# Substitutions in a minibinder against a DUF2288 domain-containing protein

Target, a DUF2288 domain-containing protein from Pseudomonadota: MTDTSPLSSADQQLLRAKLNTETARIHWQELQRYFAAGKLISVAAELDLIEVAYQLASDNAAQLQQWLAAGLVQRVQDDQASQWQADEQEFWAVVVRPWVVIQPMKKEAH

Starting binder: SEESESSYSFRKRLKEVDSYSKKDAKKKAKRMLKSYVRANAGSGLSREELVNVFIELMRMQLGPDESPSDEELRAMAEEDDDD

Folding the sequences together gives this model.
């Protein structure tokens, strides 16, 4: 059995829907050990978390490289982690093994 | 205050991150590498240059601790597609 064929439009929709149903709200406190293990990938506010997760699940390394080069996707950095710890930051998060893909939830003004 | 079904599903999947095998990680890295090289075949970079960029990408910007070694990634890049 090969898995190199492109997914059909219906199968693509099913994968995105699966990723959406597996997306959850989480606080930094629960993510800290995955940061320490180097498994957290952050997603910029202008990107769609589910689309990033979809492309990672689909092994689209070229798209990932483009996002990394643009600074729109990155492994979570120490200064981000420190700020998020202090802020008790909340995230939308979805697992795409071996990674946990996170996007900071917007904070209300104040 | 009650955990939603998506929150339960996510946390179950989160525990599975801890059990992701090195063999599974190698398979995913191989698929990603081959996808990357094929997508960039017309880039003007040689195959070896593309492999080096991919290795650096995996180790410097995104790679988890269990990533295949540089030598393993280069060996994967020299393999024929599995048919």
């Amino acid at each position: 059995m090969t898995d190199t064929s492109p997914l059909s439009s219906a199968d693509q929709q099913l994968l995105r829907a699966k990723l959406n149903t597996e997306t959850a709200r989480i606080h930094w406190q629960e993510l800290q050990r995955y940061f320490a293990a180097g498994k957290l990938i952050s997603v910029a506010a202008e990107l769609d978390l589910i689309e990033v997760a979809y492309q990672l699940a689909s092994d689209n390394a070229a798209q990932l490289q483009q996002w990394l080069a643009a600074g729109l996707v990155q492994r979570v950095q120490d200064d981000q982690a420190s700020q998020w710890q202090a802020d008790e930051q909340e995230f939308w998060a979805v697992v795409v093994r071996p990674w946990v893909v996170i996007q900071p939830m917007k904070k209300e003004a104040h | 205050s009650e955990e939603s079904e998506s929150s339960y599903s996510f946390r179950k999947r989160l525990k599975e991150v801890d059990s992701y095998s090195k063999k599974d990680a190698k398979k995913k890295a191989k698929r990603m590498l081959k996808s990357y090289v094929r997508a960039n075949a017309g880039s003007g970079l040689s195959r070896e240059e593309l492999v080096n960029v991919f290795i650096e990408l995996m180790r410097m910007q995104l790679g988890p601790d269990e990533s295949p070694s540089d030598e393993e990634l280069r060996a994967m890049a020299e393999e024929d597609d599995d048919d």

All structures and effects on binding were computed predictions, not measurements.

## p.Tyr36Phe+p.Gln61Met

The p.Tyr36Phe+p.Gln61Met variant was predicted to bind far more tightly than the starting design and became the running best. In binder helix 3, Gln61 had contacted target Leu68 and Arg75; Met61 lay against Ile41, Leu64, Leu68 and Trp99, a hydrophobic patch that plausibly suited its flexible, nonpolar chain. Binder Phe36, in helix 2, kept tyrosine's contacts with target Ala61, Ala62 and Gln65. Neither substitution was tested alone.

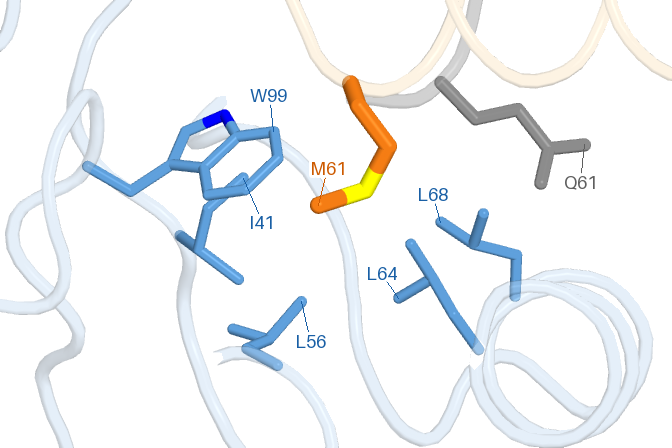
p.Gln61Met near target Ile41, Leu64, Leu68 and Trp99, with the old binder superposed (old side chain gray, new orange, target blue). Each close-up shows one of several predicted models, with close polar atoms joined by dashes; some don't hold up in repeat predictions, and the text doesn't count them.

## p.Lys28Thr+p.Val53Leu

The p.Lys28Thr+p.Val53Leu substitutions compromised predicted affinity. In binder helix 2, Lys28 had formed a salt bridge with target Asp59 and a hydrogen bond to the Leu56 backbone; short, neutral threonine made neither. Binder position 53, in helix 3, only grazed target Gln65 either way.

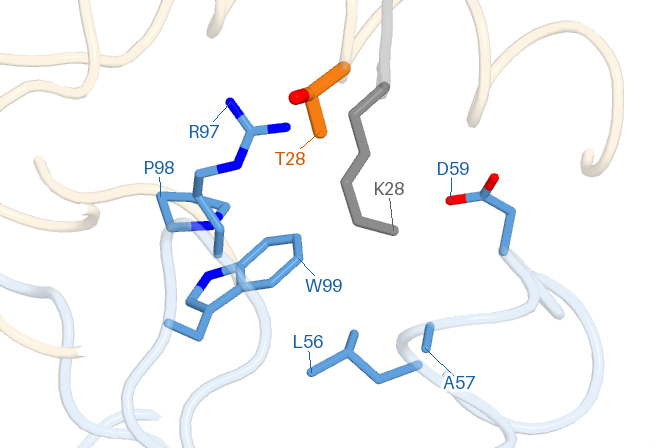
p.Lys28Thr near target Leu56, Asp59 and Trp99.

## p.Arg31Tyr+p.Leu57Arg

Modelling indicated that p.Arg31Tyr+p.Leu57Arg weakened the interface. In binder helix 2, Tyr31 still touched target Asp59 but lacked arginine's salt bridge. In helix 3, charged Arg57 gave up leucine's packing against target Ala61, Leu64, Gln65 and Leu68. Either loss could have contributed.

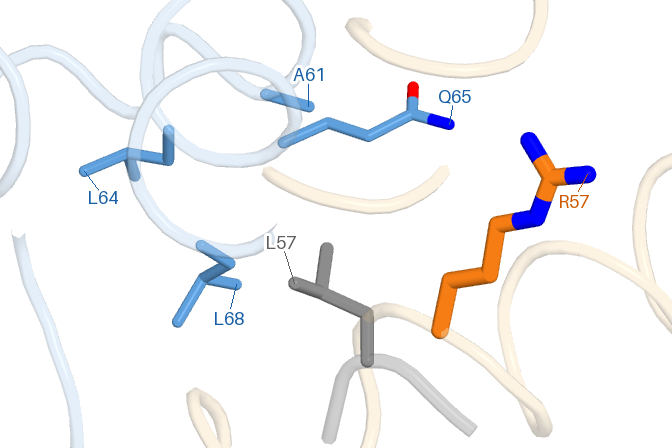
p.Leu57Arg near target Ala61, Leu64, Gln65 and Leu68.

## p.Ser9Arg+p.Pro68Val

Under p.Ser9Arg+p.Pro68Val, the predicted interface became stronger, giving a new running best. In binder helix 1, Ser9 had scarcely reached target Glu22, whereas the longer Arg9 rested on Thr21 and Glu22, perhaps helped by opposite charge. Binder loop position 68 made no stable contact before or after.

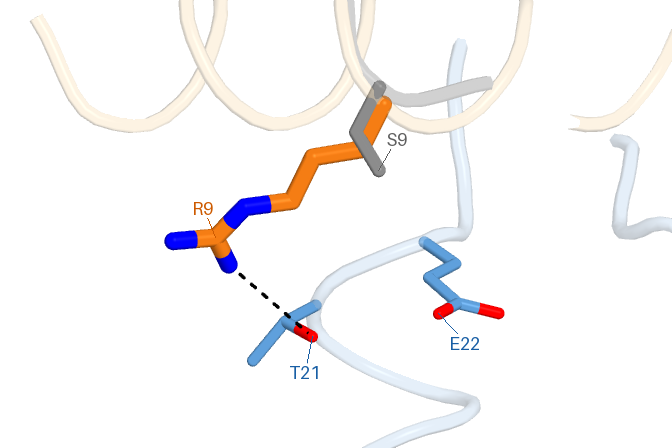
p.Ser9Arg near target Thr21 and Glu22.

## p.Phe10Arg+p.Arg31Glu

With p.Phe10Arg+p.Arg31Glu, the complex was expected to be far less stable. In binder helix 1, Phe10 had covered target Ala24, Ile26, Ala93, Val94, Val95 and Val100. Arg10 paired with target Glu30 but retained only Ile26 from that nonpolar surface. Binder Glu31 replaced the salt bridge to target Asp59 with a probable repulsion.

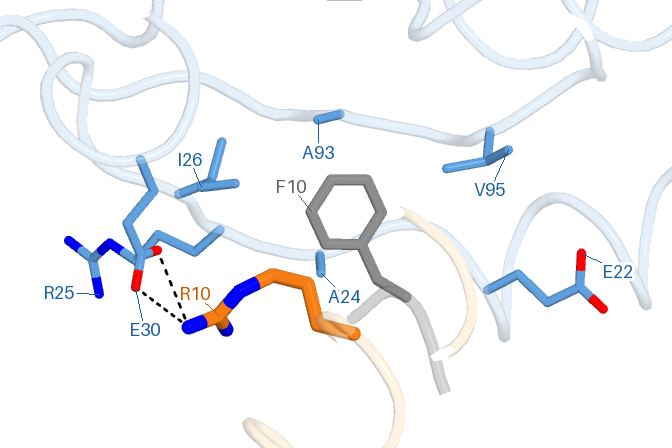
p.Phe10Arg near target Ala24, Ile26, Glu30, Ala93 and Val95.

## p.Tyr20Trp+p.Met60Gln+p.Met61Tyr+p.Gly63Tyr

Owing to p.Tyr20Trp+p.Met60Gln+p.Met61Tyr+p.Gly63Tyr, the modelled complex weakened. In the running best, binder helix 3 sat differently, with Met60 on target Ile41 and Met61 on Pro98 and Trp99. Gln60 and Tyr61 lost this packing, a possible cause, and Tyr61 met target Leu68 instead. In the binder's loops, Trp20 stayed on target Arg97 and Pro98, while Tyr63 merely brushed Arg75.

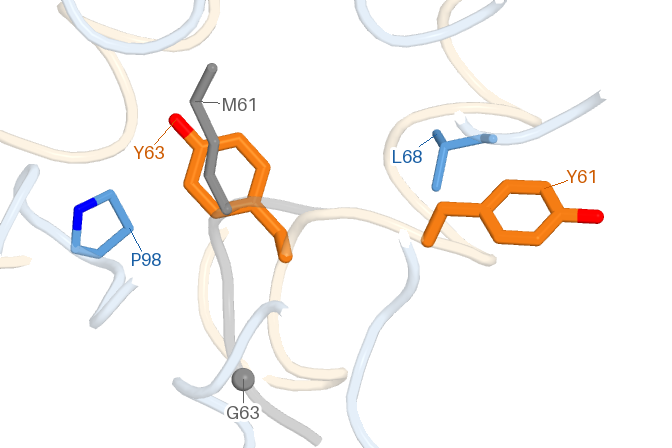
p.Met61Tyr and p.Gly63Tyr near target Leu68 and Pro98, with the old binder superposed.

## p.Val53Leu+p.Leu62Asp+p.Ser67Leu+p.Asp83Gln

The p.Val53Leu+p.Leu62Asp+p.Ser67Leu+p.Asp83Gln variant was predicted to bind more tightly and became the running best. Binder positions 53 and 62, in helix 3, remained marginal to the interface, and loop positions 67 and 83 made no lasting contact, so their contacts did not explain the gain. Binder Met61 again lay on target Ile41, Leu64, Leu68 and Trp99.

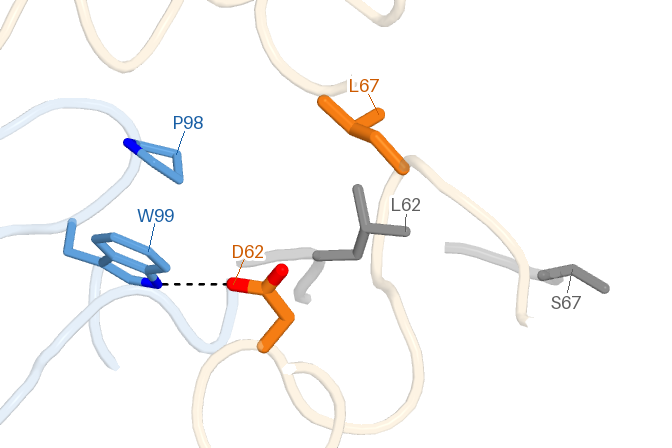
p.Leu62Asp and p.Ser67Leu with target Pro98 and Trp99, with the old binder superposed.

## p.Ser6Asp+p.Phe54Tyr+p.Met60Asp+p.Glu78Asp

The p.Ser6Asp+p.Phe54Tyr+p.Met60Asp+p.Glu78Asp substitutions lowered predicted affinity. Binder Asp60 kept a backbone hydrogen bond to target Arg75 but lost methionine's packing on Leu68, possibly outweighing the closer contacts of binder Asp6 (helix 1) with target Thr21 and binder Tyr54 (helix 3) with target Ala61. Binder position 78, in helix 4, stayed outside the interface.

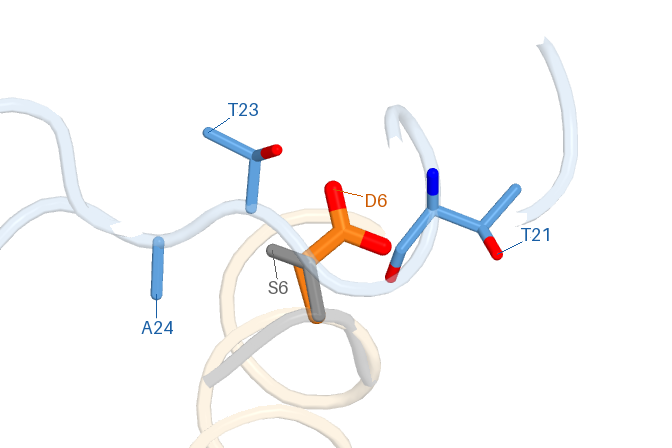
p.Ser6Asp near target Thr21, Thr23 and Ala24.

## p.Glu16Trp+p.Val17Ala+p.Arg31Met+p.Met61Glu

Modelling indicated that p.Glu16Trp+p.Val17Ala+p.Arg31Met+p.Met61Glu greatly weakened the interface, leaving no reliable binding geometry. In binder helix 1, Glu16 had touched target Arg97, and Val17 had touched Tyr34 and Val95. Removing the charge that paired with target Asp59 and placing one at the hydrophobic Met61 site were plausible, unseparated causes.

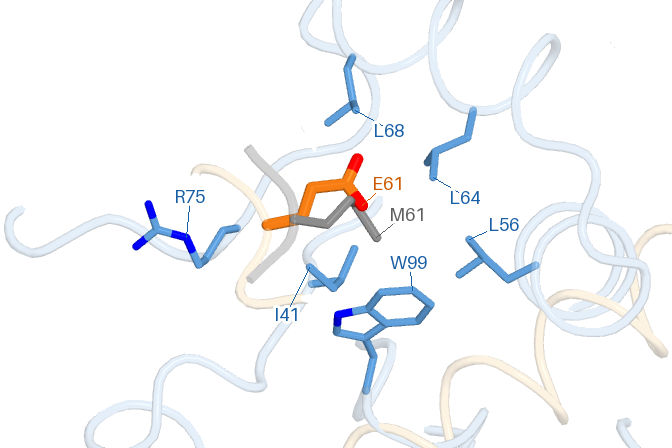
p.Met61Glu, overlaid on the earlier pose, near target Ile41, Leu64, Leu68 and Trp99.

## p.Lys28Asn+p.Arg59Met

Under p.Lys28Asn+p.Arg59Met, the predicted interface became weaker. Binder Asn28 leaned on target Trp99 but, like threonine, lost the bonds to Asp59 and Leu56, suggesting that lysine's reach and charge mattered. Binder position 59, in helix 3, only skimmed target Arg75 in both designs.

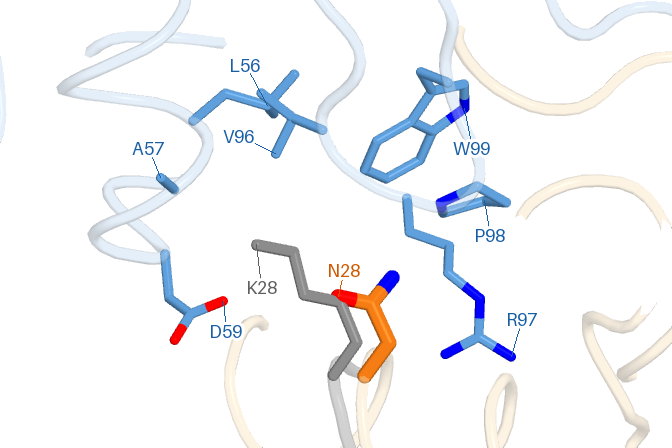
p.Lys28Asn near target Leu56, Asp59 and Trp99.

## p.Arg13His+p.Lys34Glu+p.Ser35Val+p.Leu57Arg

With p.Arg13His+p.Lys34Glu+p.Ser35Val+p.Leu57Arg, the complex was expected to be less stable. In binder helix 1, His13 reduced the salt bridge with target Glu22 to a hydrogen bond. In helix 2, Glu34 lost a faint contact with target Thr2, and Val35, lacking serine's hydroxyl, traded a bond to the target Asp59 backbone for packing on Asn60. Binder Arg57 again shed leucine's contacts. No single cause was isolated.

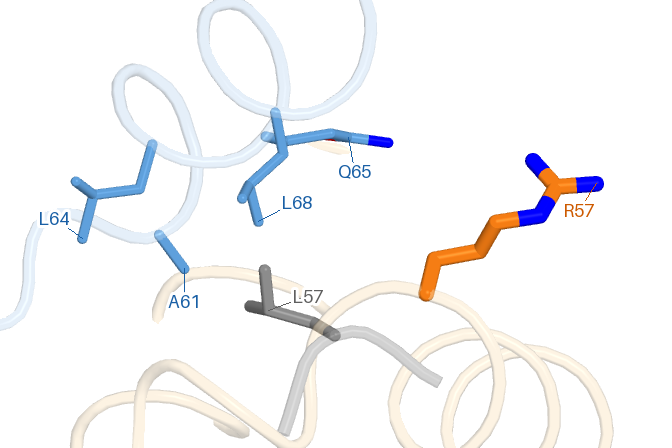
p.Leu57Arg near target Ala61, Leu64, Gln65 and Leu68.

## p.Phe10Leu+p.Arg38Lys

After p.Phe10Leu+p.Arg38Lys, the modelled complex stayed about as strong, and the running best was retained. Binder Leu10 still covered target Ala24, Ile26 and Ala93, suggesting that a smaller hydrophobic residue sufficed. In binder helix 2, Lys38 lost arginine's hydrogen bond to target Thr4 without evident cost.

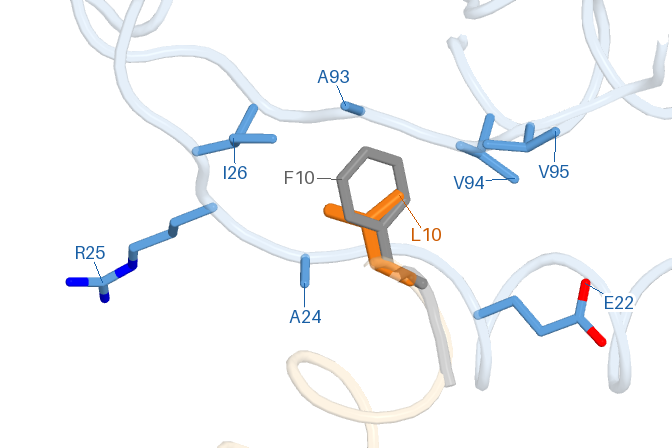
p.Phe10Leu near target Ala24, Ile26, Ala93 and Val95.

## p.Leu57Asp+p.Asp62Ala

The p.Leu57Asp+p.Asp62Ala variant was predicted to bind about as tightly as the running best, which was kept. Binder Asp57 had only a glancing contact with target Leu68, and position 62 remained peripheral. Leucine's packing thus appeared dispensable, so its loss alone was unlikely to explain the Arg57 variants.

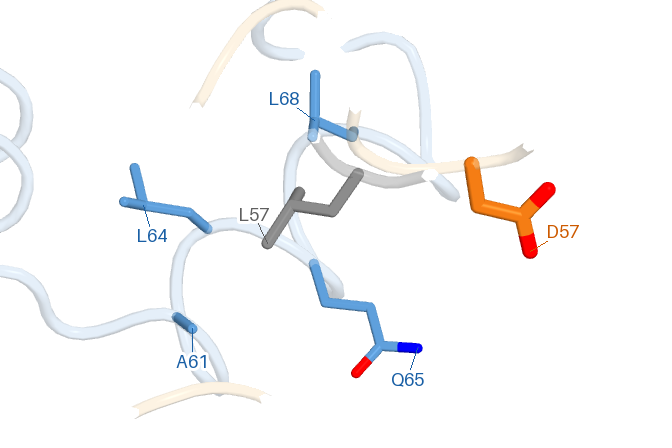
p.Leu57Asp near target Ala61, Leu64, Gln65 and Leu68.

## p.Arg38Lys+p.Met61Asn

The p.Arg38Lys+p.Met61Asn substitutions compromised predicted affinity. Short, polar binder Asn61 left methionine's hydrophobic patch, only grazing target Leu68. Binder Lys38 again lost target Thr4, but its earlier tolerance pointed to position 61 as the likelier cause.

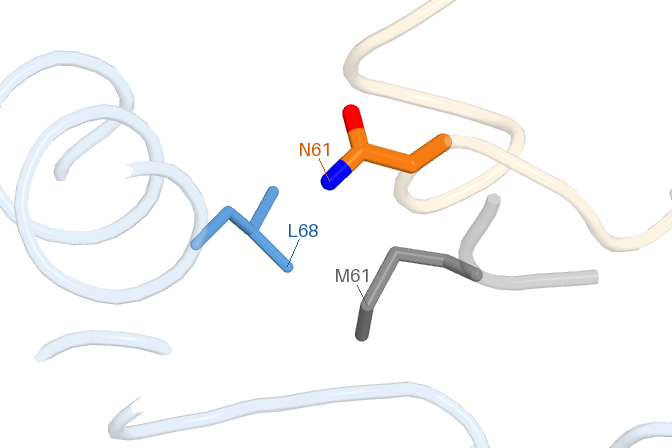
p.Met61Asn near target Leu68, with the old binder superposed.

## p.Met60Asp+p.Met61Tyr

Modelling indicated that p.Met60Asp+p.Met61Tyr greatly weakened the interface. Binder Tyr61 reached target Ile41, Leu56, Leu64 and Trp99, but binder positions 57, 60 and 61 all lost their packing on target Leu68. A rigid ring beside a new charge may have fitted this nonpolar surface poorly.

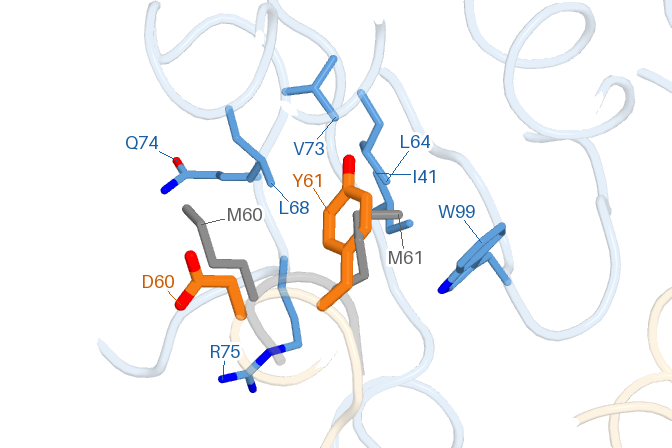
p.Met60Asp and p.Met61Tyr near target Ile41, Leu64, Leu68, Arg75 and Trp99.

## p.Arg11Asn+p.Asp24Ser

Under p.Arg11Asn+p.Asp24Ser, the predicted interface became neither clearly stronger nor weaker, and the running best stood. Binder Asn11 (helix 1) and Ser24 (helix 2) lost salt bridges to target Glu30 and Arg97, respectively. Binder Glu16 formed a bridge to target Arg97, perhaps compensating.

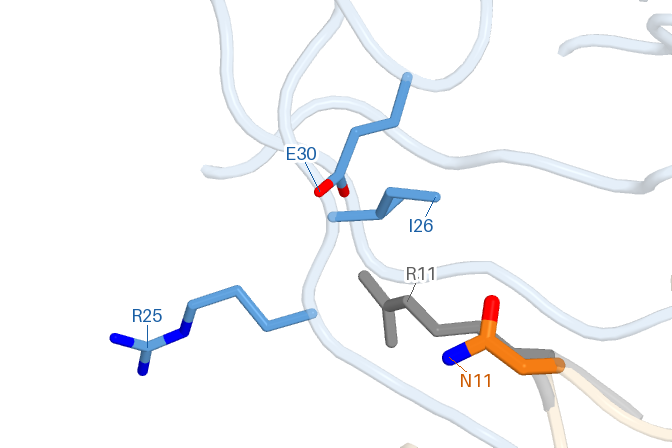
p.Arg11Asn near target Arg25, Ile26 and Glu30.

## p.Glu16Asp+p.Leu57Ser

With p.Glu16Asp+p.Leu57Ser, the complex was expected to be about as stable as the running best, which was kept. Binder Asp16 stayed against target Arg97 and added a backbone hydrogen bond. Small binder Ser57 hardly reached target Gln65 and Leu68, again suggesting that leucine was optional.

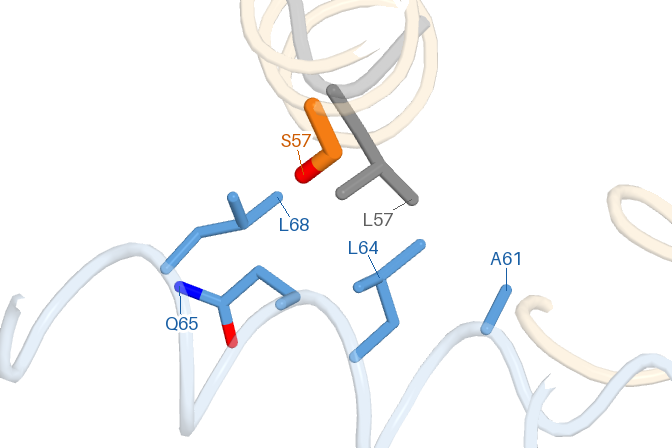
p.Leu57Ser near target Ala61, Leu64, Gln65 and Leu68.

## p.Lys34Gln+p.Met60Tyr

After p.Lys34Gln+p.Met60Tyr, the modelled complex remained about as strong, leaving the running best unchanged. Unlike aspartate, binder Tyr60 preserved packing on target Leu68, presumably through its ring, and added contacts with Arg75. Binder Gln34 lost only a slight touch on target Thr2.

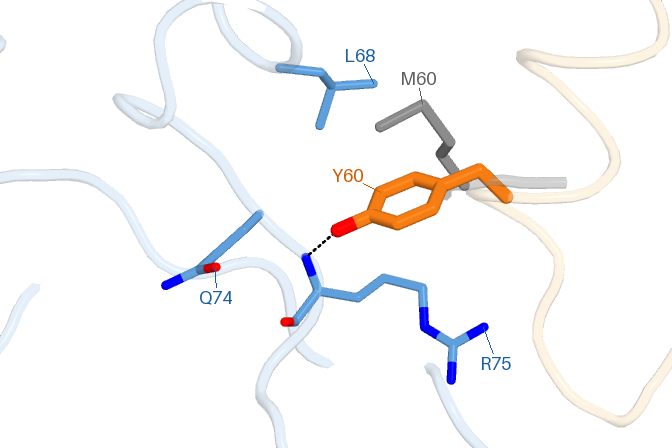
p.Met60Tyr near target Leu68, Gln74 and Arg75.

## p.Phe10Met+p.Leu14Gln+p.Met32Thr+p.Ala39Lys

The p.Phe10Met+p.Leu14Gln+p.Met32Thr+p.Ala39Lys variant was predicted to bind far less tightly, and could not be placed reliably. Besides Phe10, it replaced binder Leu14 (helix 1), which had contacted target Tyr34, Val95 and Val100, and binder Met32 (helix 2), which had contacted target Asp59, Ala61 and Trp99. Polar replacements plausibly undermined both sites. Binder Ala39, in helix 2, had only skirted target Ala62.

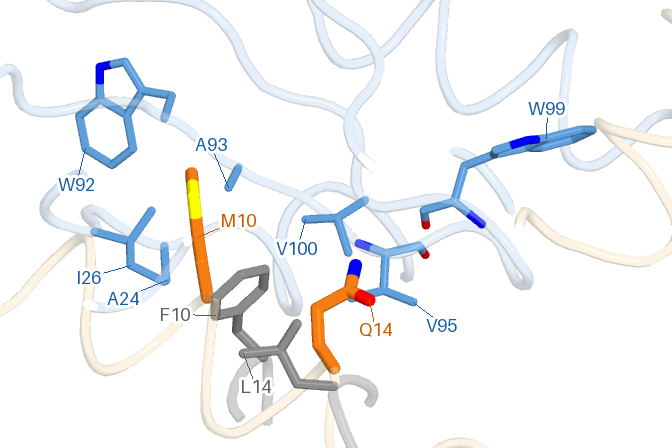
p.Phe10Met and p.Leu14Gln, overlaid on the earlier pose, near target Ala24, Ile26, Ala93, Val95 and Val100.

## Final design and target preferences

The best design carried p.Ser9Arg+p.Tyr36Phe+p.Val53Leu+p.Gln61Met+p.Leu62Asp+p.Ser67Leu+p.Pro68Val+p.Asp83Gln. It had a confidently modelled interface and was predicted to bind far more tightly than the starting design.

Final binder: SEESESSYRFRKRLKEVDSYSKKDAKKKAKRMLKSFVRANAGSGLSREELVNLFIELMRMMDGPDELVSDEELRAMAEEDDDQ

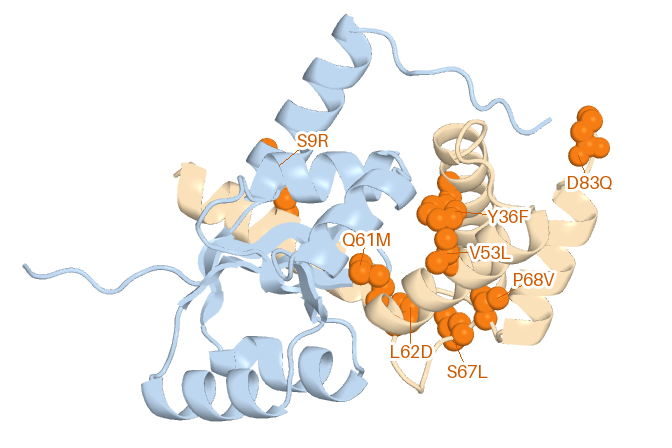
The final complex, with the target pale blue, the binder pale orange and substituted side chains as orange spheres.

The predictions favored hydrophobic coverage of two target surfaces. The strands bearing Ala24, Ile26 and Ala93 to Val95 suited phenylalanine or leucine at binder position 10, supported by Leu14 and Val17. Target Ile41, Leu64, Leu68 and Trp99 suited binder Met61, with methionine or tyrosine at 60 and Met32 nearby.

They also favored positive binder residues facing target acids: Lys28 and Arg31 at Asp59, and Arg9 and Arg13 at Glu22. Binder positions 11, 24 and 38 tolerated lost contacts, and 57 accepted serine or aspartate.

Although substitutions were always tested in combination, the predictions argued against removing the positive charges facing target Asp59, and against binder Arg10, Gln14, Thr32, Arg57, Asp60, or asparagine, glutamate or tyrosine at 61.